Designing an antibody Fv against acylphosphatase

The target was acylphosphatase, a small enzyme that hydrolyses acyl phosphates.

Target sequence: MKTRLHAYISGRVQGVAFRFFAQHEARVLGLTGWVSNLYDGRVEVVAEGEREQLEQFLAELKKGPRLARVEKVEITWEEFRDEFLEFSVEYSGY

Starting Fv: VH: QVQLVQSGAEVKKPGSSVKVSCKASGYTFTDYGISWVRQAPGQGLEYLGYIFAEYGFINYNDKFKGRVTITADKSTSTAYMELSSLRSEDTAVYYCARSNPDDLDSALAVWGQGTMVTVSS VL: DVVMTQSPLSLPVTLGQPASISCRSSQSLLRSLGNDYLYWFQQRPGQSPRRLIYKASDRDSGVPDRFSGSGSGTDFTLKISRVEAEDVGVYYCMQYVRDKYTFGQGTKLEIK

This is the structural model for those sequences.
Amino acid sequence: MKTRLHAYISGRVQGVAFRFFAQHEARVLGLTGWVSNLYDGRVEVVAEGEREQLEQFLAELKKGPRLARVEKVEITWEEFRDEFLEFSVEYSGY
Amino acid sequence: QVQLVQSGAEVKKPGSSVKVSCKASGYTFTDYGISWVRQAPGQGLEYLGYIFAEYGFINYNDKFKGRVTITADKSTSTAYMELSSLRSEDTAVYYCARSNPDDLDSALAVWGQGTMVTVSS
Amino acid sequence: DVVMTQSPLSLPVTLGQPASISCRSSQSLLRSLGNDYLYWFQQRPGQSPRRLIYKASDRDSGVPDRFSGSGSGTDFTLKISRVEAEDVGVYYCMQYVRDKYTFGQGTKLEIK
């Protein structure tokens, strides 16, 4: 079953290569979407794909890259929209 | 403590290639990227590209597309920059610098000593 | 592409006097979190560049407090309150947008 994961990640998550980590993990899992740094210090992720792969991706996001300290991950499951061709790092605002 | 040590000077003929190395020490190599910047004699600084080796993320300045290749060897903590089809205007000092595009506070804070590449016929 | 323009390109200064270097960007460098992604580098004769200032105004460790950065958006200034002999060299501003670093032309500071 294809779905969409929308996540907000809090902690020491910016400036620790989190966006590169997320892009790498998403591509390994065959997911599409994007990752971005938010103005408030959080990382925002939208990913689409099979539910099983999205759950594995979420588990990786909860770990984070080596220098990160993930303190909270807030998620919403949304309808699959087939909106994205790849998984990209977004640069809006940061 | 943190160091980037580059390979020695090179003299090359037009049409050939050069590969410059940049060995990192004093930190965990896979936590940061390596950027490459050059400086022609009497000229300013010009960005070439970067690599983040842990995740295989590579970006190039479009001006050099097709001629520059940036790689890394995680086991030796070494980044490489290869410039092909050399021309006399490629004569420059080539620098590596530690970077992490995701962490703008660390941008180009640590530099290698530079490698002089001379292209002459 | 972002264009970085420095002024002046040549700056002769008397020892002990202040120096000021201007840097303008073709686009605003003010980003999320309220930071300007503008950097200043010093290159002494025969040496690698050394970063002095990041985020427009934050001094790197070991940089003397006679160096200060200011400005926001498109207009930035590096000031040296009292020039010393070791300050001779070329000063570059730099910005980072979309995985590309763009440098100003450089300002050559000399003791007259």

The site comprised a helix carrying R19, F20, F21 and H24, loops around G15, Y39 and R66, and the C-terminal stretch from V89 to Y94. Numbering is sequential along each chain, and binder residues are marked VH or VL; unmarked residues are the target's. All structures and binding effects here were computed and would need testing at the bench.

1. The first design changed VH D to I at position 103, which lay against G15, and VL D to S at position 99, which hydrogen-bonded to Y91. It ranked worse than the starting Fv, which remained the current lead. No reliable pose emerged, so the two effects could not be separated.

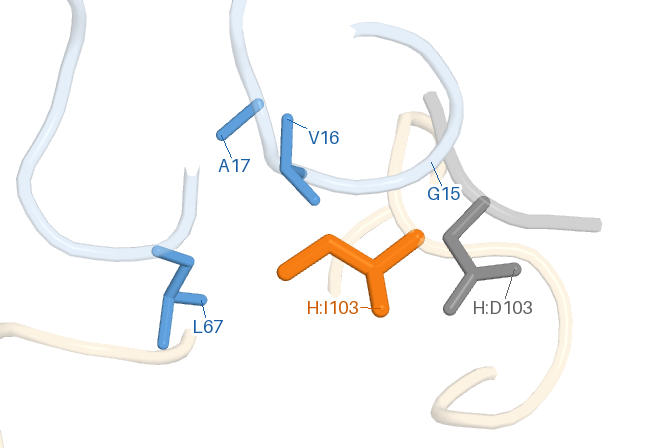
VH D to I at position 103 near G15, A17 and L67, with the old side chain gray, the new one orange and target residues blue. Here and below, any dashes link polar atoms that lie close in one sampled model; some don't hold up in repeat predictions, and the text doesn't count them.

2. VH Y to M at position 55 replaced a ring touching F20, F21 and H24. With it came VL L to V at position 33, which grazed Y39 and D40, and VL Y to W at position 37, which had no stable contact. The modelled interface deteriorated sharply. The placement was uncertain, but the target's aromatic cluster may have needed an aromatic partner.

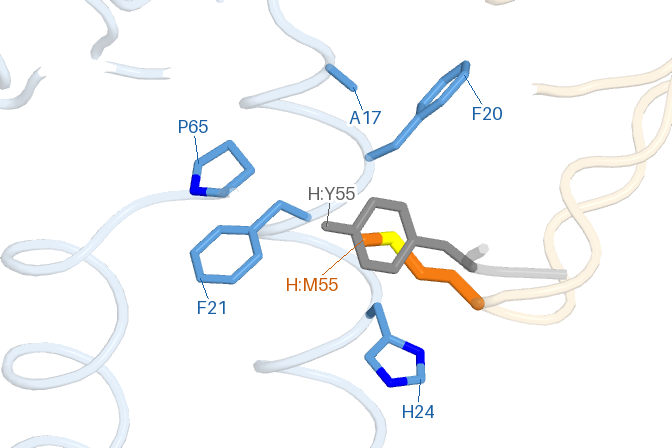
VH Y to M at position 55, beside F20, F21 and H24.

3. VH took Y to F at position 55 and F to Y at position 57, both on F20, and D to I at position 102, which bonded to G15, R19 and N37. VL took S to V at position 32, beside Y39. Predicted binding was far weaker, with no dependable pose. Losing the salt bridge to R19 was a plausible cause.

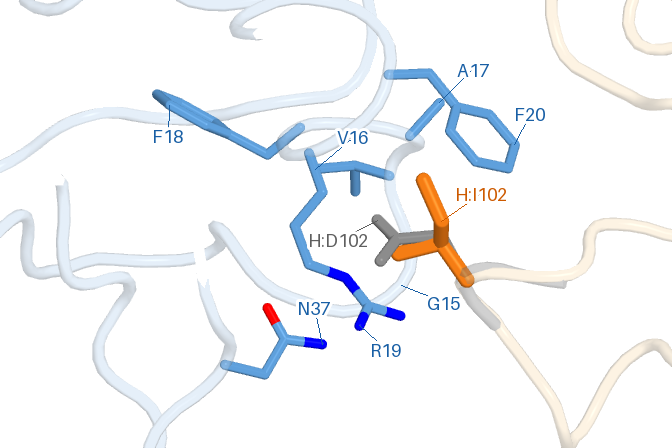
VH D to I at position 102, overlaid on the earlier pose near G15, R19 and N37.

4. This design combined VH F to I at position 57, VL S to L at position 32 and VL D to M at position 99, whose old residues touched F20, Y39 and Y91 respectively. It ranked about level with the current lead and was not kept. VH I57 and VL M99 both met F20, while VL L32 reached Y94, so new nonpolar contacts may have offset those lost.

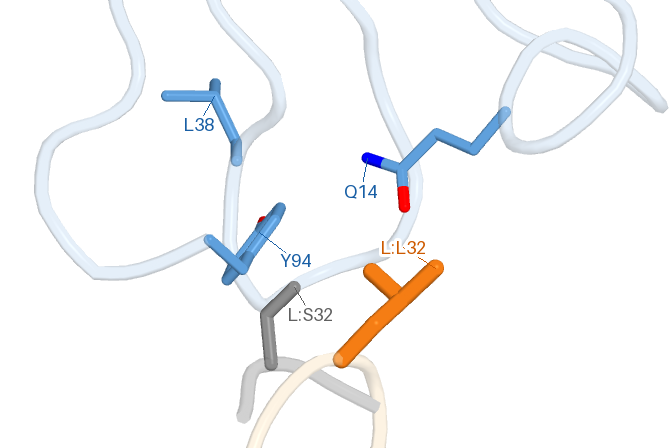
VL S to L at position 32 near Q14, L38 and Y94, with the old binder overlaid on the new pose.

5. VL L to F at position 33, at the fringe of Y39 and D40, was paired with VL D to S at position 99, the partner of Y91. The pair was predicted to diminish binding and gave no trustworthy pose. Design 1 shared that serine, which may have been too short to substitute for aspartate.

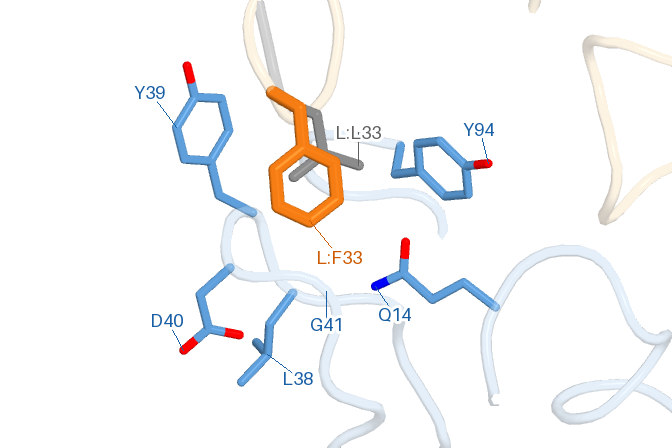
VL L to F at position 33, overlaid on the earlier pose near Y39 and D40.

6. VH F to I at position 52 replaced a ring on A17 and F20, alongside VL S to A at position 32 and VL L to V at position 33, both near Y39. The design ranked worse. It could not be placed with confidence, though a branched isoleucine might have covered F20 less well than a flat ring.

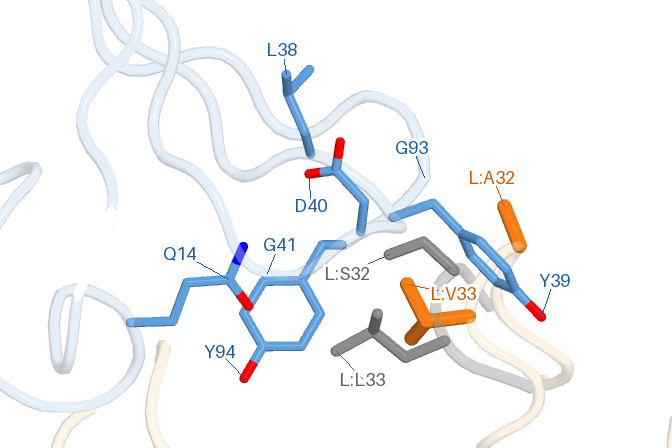
VL S to A at position 32 and L to V at position 33, overlaid on the earlier pose near Q14 and Y39.

7. VH D to T at position 102 altered the partner of R19. VL took S to F at position 32 and L to D at position 33, both near Y39, and D to V at position 99, on Y91. The modelled interface deteriorated greatly, leaving the pose unresolved. As in design 3, removing the charge facing R19 was a likely contributor.

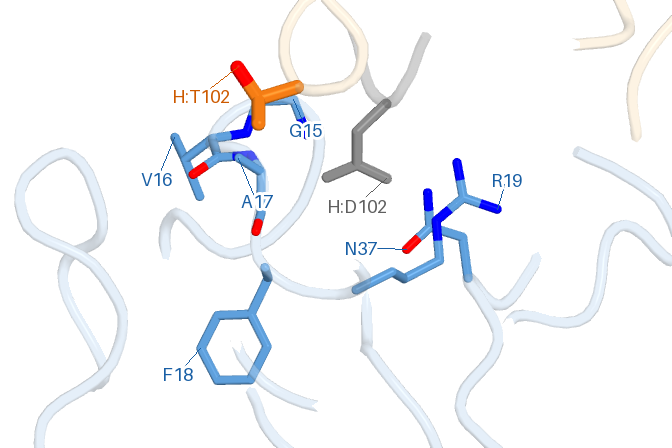
VH D to T at position 102, overlaid on the earlier pose near R19 and N37.

8. VH N to F at position 100, which brushed G15, A17 and F20, came with VL L to N at position 33, which grazed Y39 and D40, and VL R to Q at position 98, which had no stable partner. The design ranked better and became the current lead. In a shifted pose, VH F100 rested on G15, V16, A17 and L67, VL Q98 met Y91, and VH F57 reached V89; VL N33 stayed clear. The broader packing probably helped, though no substitution was isolated.

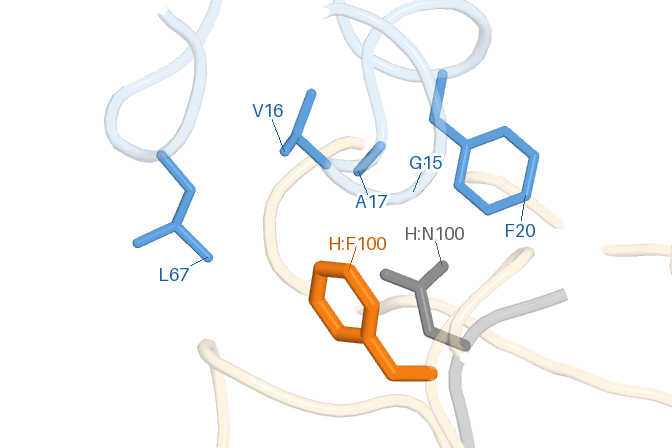
VH N to F at position 100, with G15, V16, A17 and L67.

9. VH Y to R at position 50 and VH F to Y at position 57 changed two rings on F20, while VL L to K at position 30 changed a marginal neighbour of Y94. This design was predicted to bind more weakly. Neither basic residue held a contact, and VH Y57 kept only F20. The pose moved, drawing VH D102 against G15 and A17 but parting VH F52 from F20 and VH Y55 from A17 and P65. Loosening the aromatic enclosure of F20 was the likely cost.

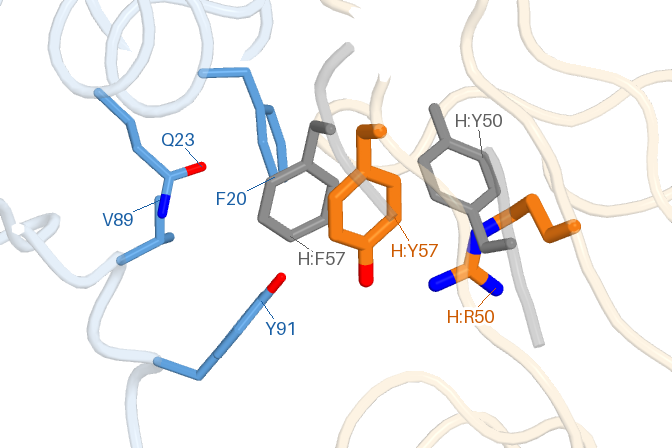
VH F to Y at position 57 and Y to R at position 50, near F20, V89 and Y91.

10. VH F to Y at position 57, on F20 and V89, was now paired with VL V to F at position 97, on Y94. The modelled interface improved, and both were carried forward. VH Y57 kept its packing and hydrogen-bonded to Y91, whereas VL F97 made no lasting contact. The new hydroxyl may have helped in this setting.

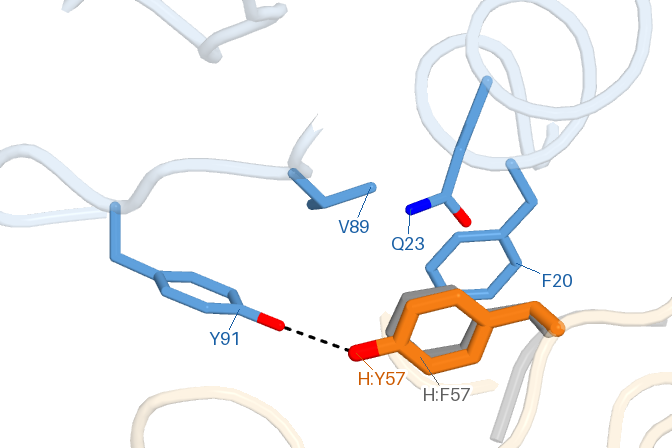
VH F to Y at position 57, with F20, V89 and Y91.

11. VH took D to T at position 31, which formed a salt bridge with R66, and Y to R at positions 55 and 57, both against F20. The design ranked far worse and had no settled pose. Replacing rings with positive charges probably suited this largely nonpolar patch poorly, and the missing acid may have added to the loss.

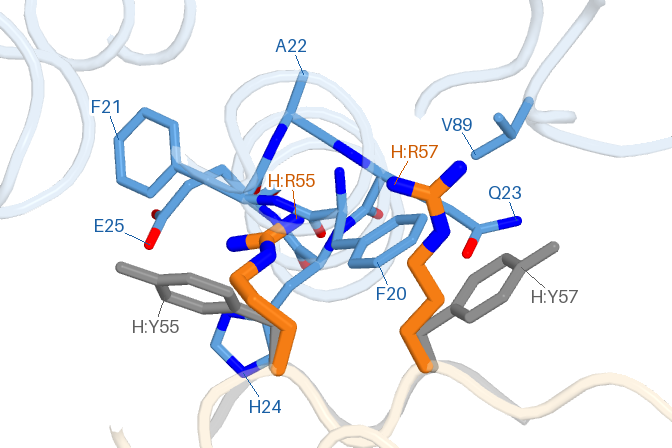
VH Y to R at positions 55 and 57, overlaid on the earlier pose near F20, F21 and H24.

12. VH I to K at position 58 and VH D to E at position 105 changed residues with no regular target contact. Predicted binding was essentially unchanged, and the current lead stood. Neither new side chain engaged the target, which presumably explained the indifference.

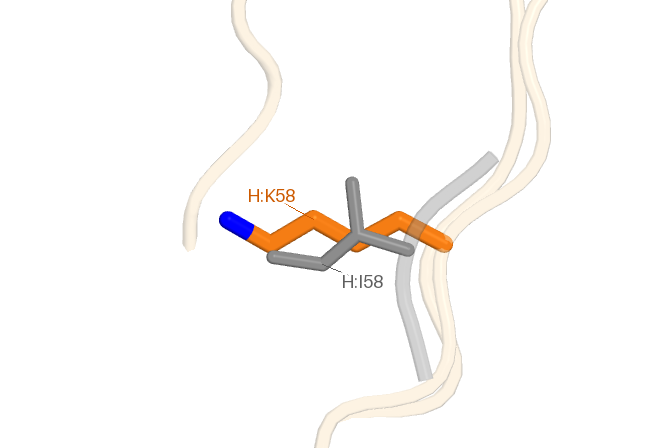
VH I to K at position 58, with no target residue close enough to draw.

13. VH Y to H at position 55 altered the ring spanning A17, F20, F21, H24 and P65. VL took Y to M at position 37, which lacked a steady partner, and D to P at position 99, on Y91. Together they were predicted to diminish binding severely. No clear pose resulted; histidine may have been too small and polar, or proline may have distorted CDR-L3.

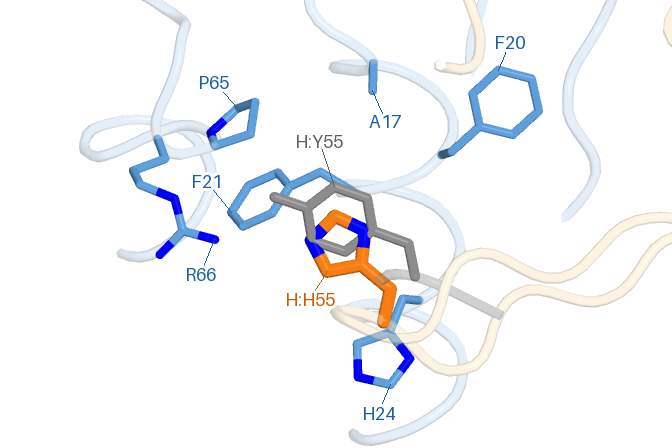
VH Y to H at position 55, among F20, F21, H24 and P65.

14. Two substitutions restored starting residues: VH F to N at position 100, which covered G15, V16 and A17, and VL N to L at position 33, which was unengaged. VH D to E at position 105 and VL D to Y at position 36 changed other unengaged residues. The set was predicted to boost binding and became the current lead. VL L33 now made a backbone hydrogen bond with Y39 and lay against D40 and G41, while VL S32 bonded to Q14. VH D31 gained L67 and VH D103 gained G15. VH N100 only brushed G15, and VH E105 and VL Y36 had no stable partners. Better seating of CDR-L1 plausibly outweighed the lost ring.

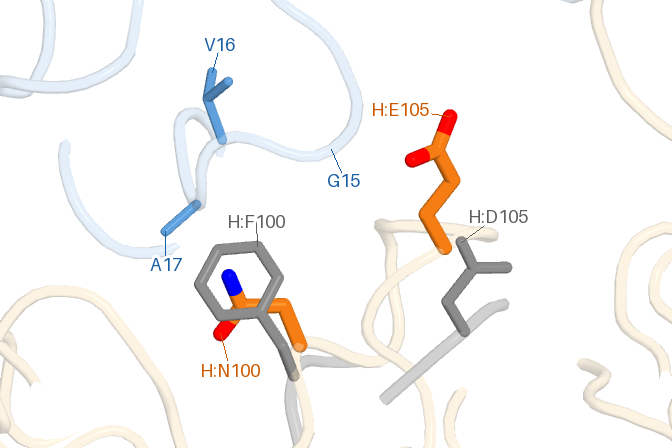
VH F to N at position 100 and D to E at position 105, with G15, V16 and A17.

15. VH Y to F at positions 55 and 57, both on F20, accompanied VL L to T at position 33, on the Y39 loop. The modelled interface deteriorated. Both rings kept their packing, but VL T33 let go of the loop, VL S32 switched from Q14 to the Y39 backbone, and VL F97 lost a contact it had acquired with Y94. That pointed toward the VL substitution.

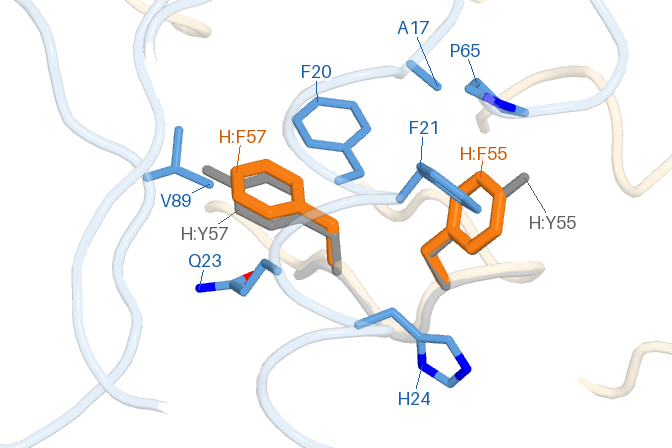
VH Y to F at positions 55 and 57, near F20, H24 and V89.

16. VH Y to F at position 57, on F20 and V89, joined VH P to D at position 101, then unengaged, and VL L to E at position 33, on the Y39 loop. The ranking barely moved, so none was kept. VH F57 packed as before, VH D101 met F20 and formed a salt bridge with R19, and VL E33 kept Y39 and G41 but lost D40. The contacts did not clearly explain why the added bridge brought no gain.

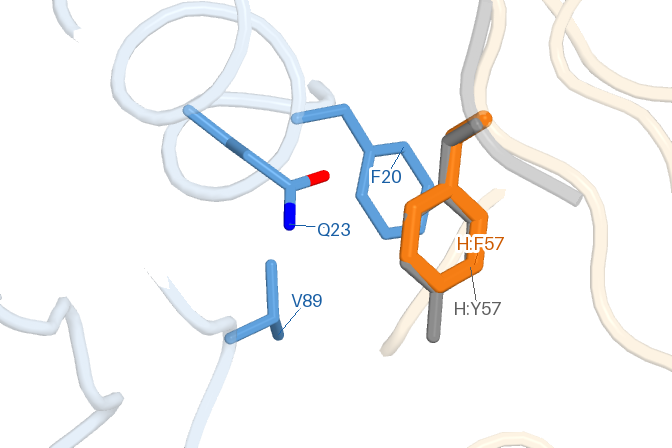
VH Y to F at position 57, with F20, Q23 and V89.

17. VH took D to N at position 31, on R66 and L67, and Y to F at position 57, on F20 and V89. VL took L to F at position 33, on the Y39 loop, and Q to E at position 98, on Y91. The design was predicted to bind much more weakly, without a credible pose. As in design 11, neutralizing the partner of R66 was one suspect.

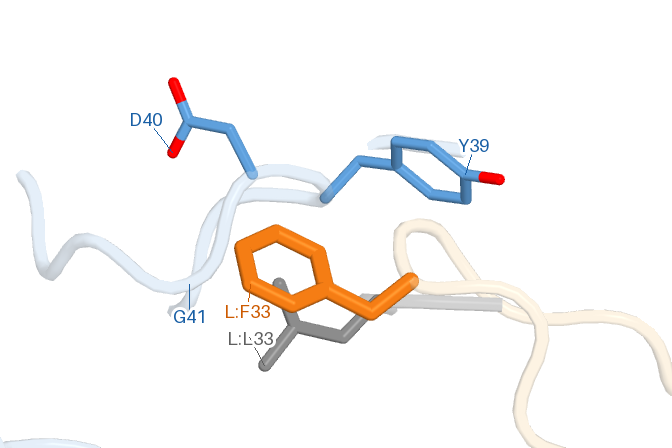
VL L to F at position 33, overlaid on the earlier pose beside Y39, D40 and G41.

18. VH took Y to W at position 57, on F20 and V89, and D to E at position 103, on G15. VL took L to V at position 33, on the Y39 loop, and D to K at position 99, by now paired with R19. The design ranked far worse. Its pose was indeterminate, but repulsion between the lysine and R19, or crowding by the tryptophan, could have contributed.

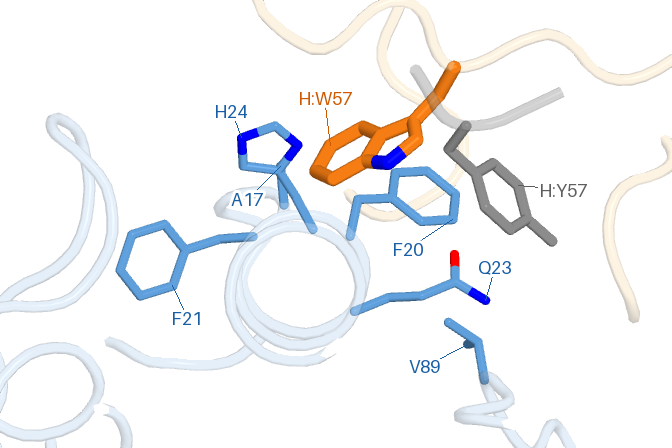
VH Y to W at position 57, near F20, Q23 and V89.

Design 14 was the best overall, ranking far better than the start, with a confidently predicted interface. It retained the new residues VH Y57, VH E105, VL Y36, VL F97 and VL Q98.

Final Fv: VH: QVQLVQSGAEVKKPGSSVKVSCKASGYTFTDYGISWVRQAPGQGLEYLGYIFAEYGYINYNDKFKGRVTITADKSTSTAYMELSSLRSEDTAVYYCARSNPDDLESALAVWGQGTMVTVSS VL: DVVMTQSPLSLPVTLGQPASISCRSSQSLLRSLGNYYLYWFQQRPGQSPRRLIYKASDRDSGVPDRFSGSGSGTDFTLKISRVEAEDVGVYYCMQYFQDKYTFGQGTKLEIK

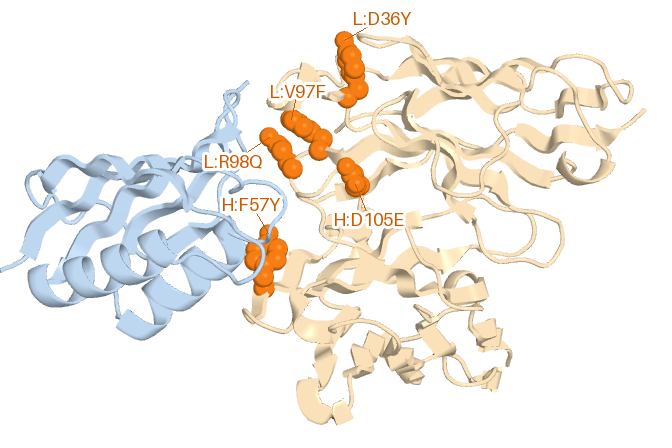
The whole final complex, with the target pale blue, the binder pale orange and side chains that differ from the start as orange spheres.

The predictions favored an aromatic enclosure of the target's F20, built from VH Y50, VH F52, VH Y55 and VH Y57, with the last also tolerating phenylalanine or, early on, isoleucine. Around it they favored acids facing the target's arginines: VH D31 at R66, and VH D102 and VL D99 at R19. VL completed the modelled interface, with VL S32 at Q14, VL L33 along the Y39 loop, VL F97 on Y94 and VL Q98 on Y91.

They disfavored designs that put arginine into the aromatic patch, removed the six-membered rings at VH 52 or VH 55, neutralized VH 31 or VH 102, placed serine, valine, proline or lysine at VL 99, or used β-branched or aromatic residues at VL 33. Because substitutions always came in groups, each of these preferences remained an inference.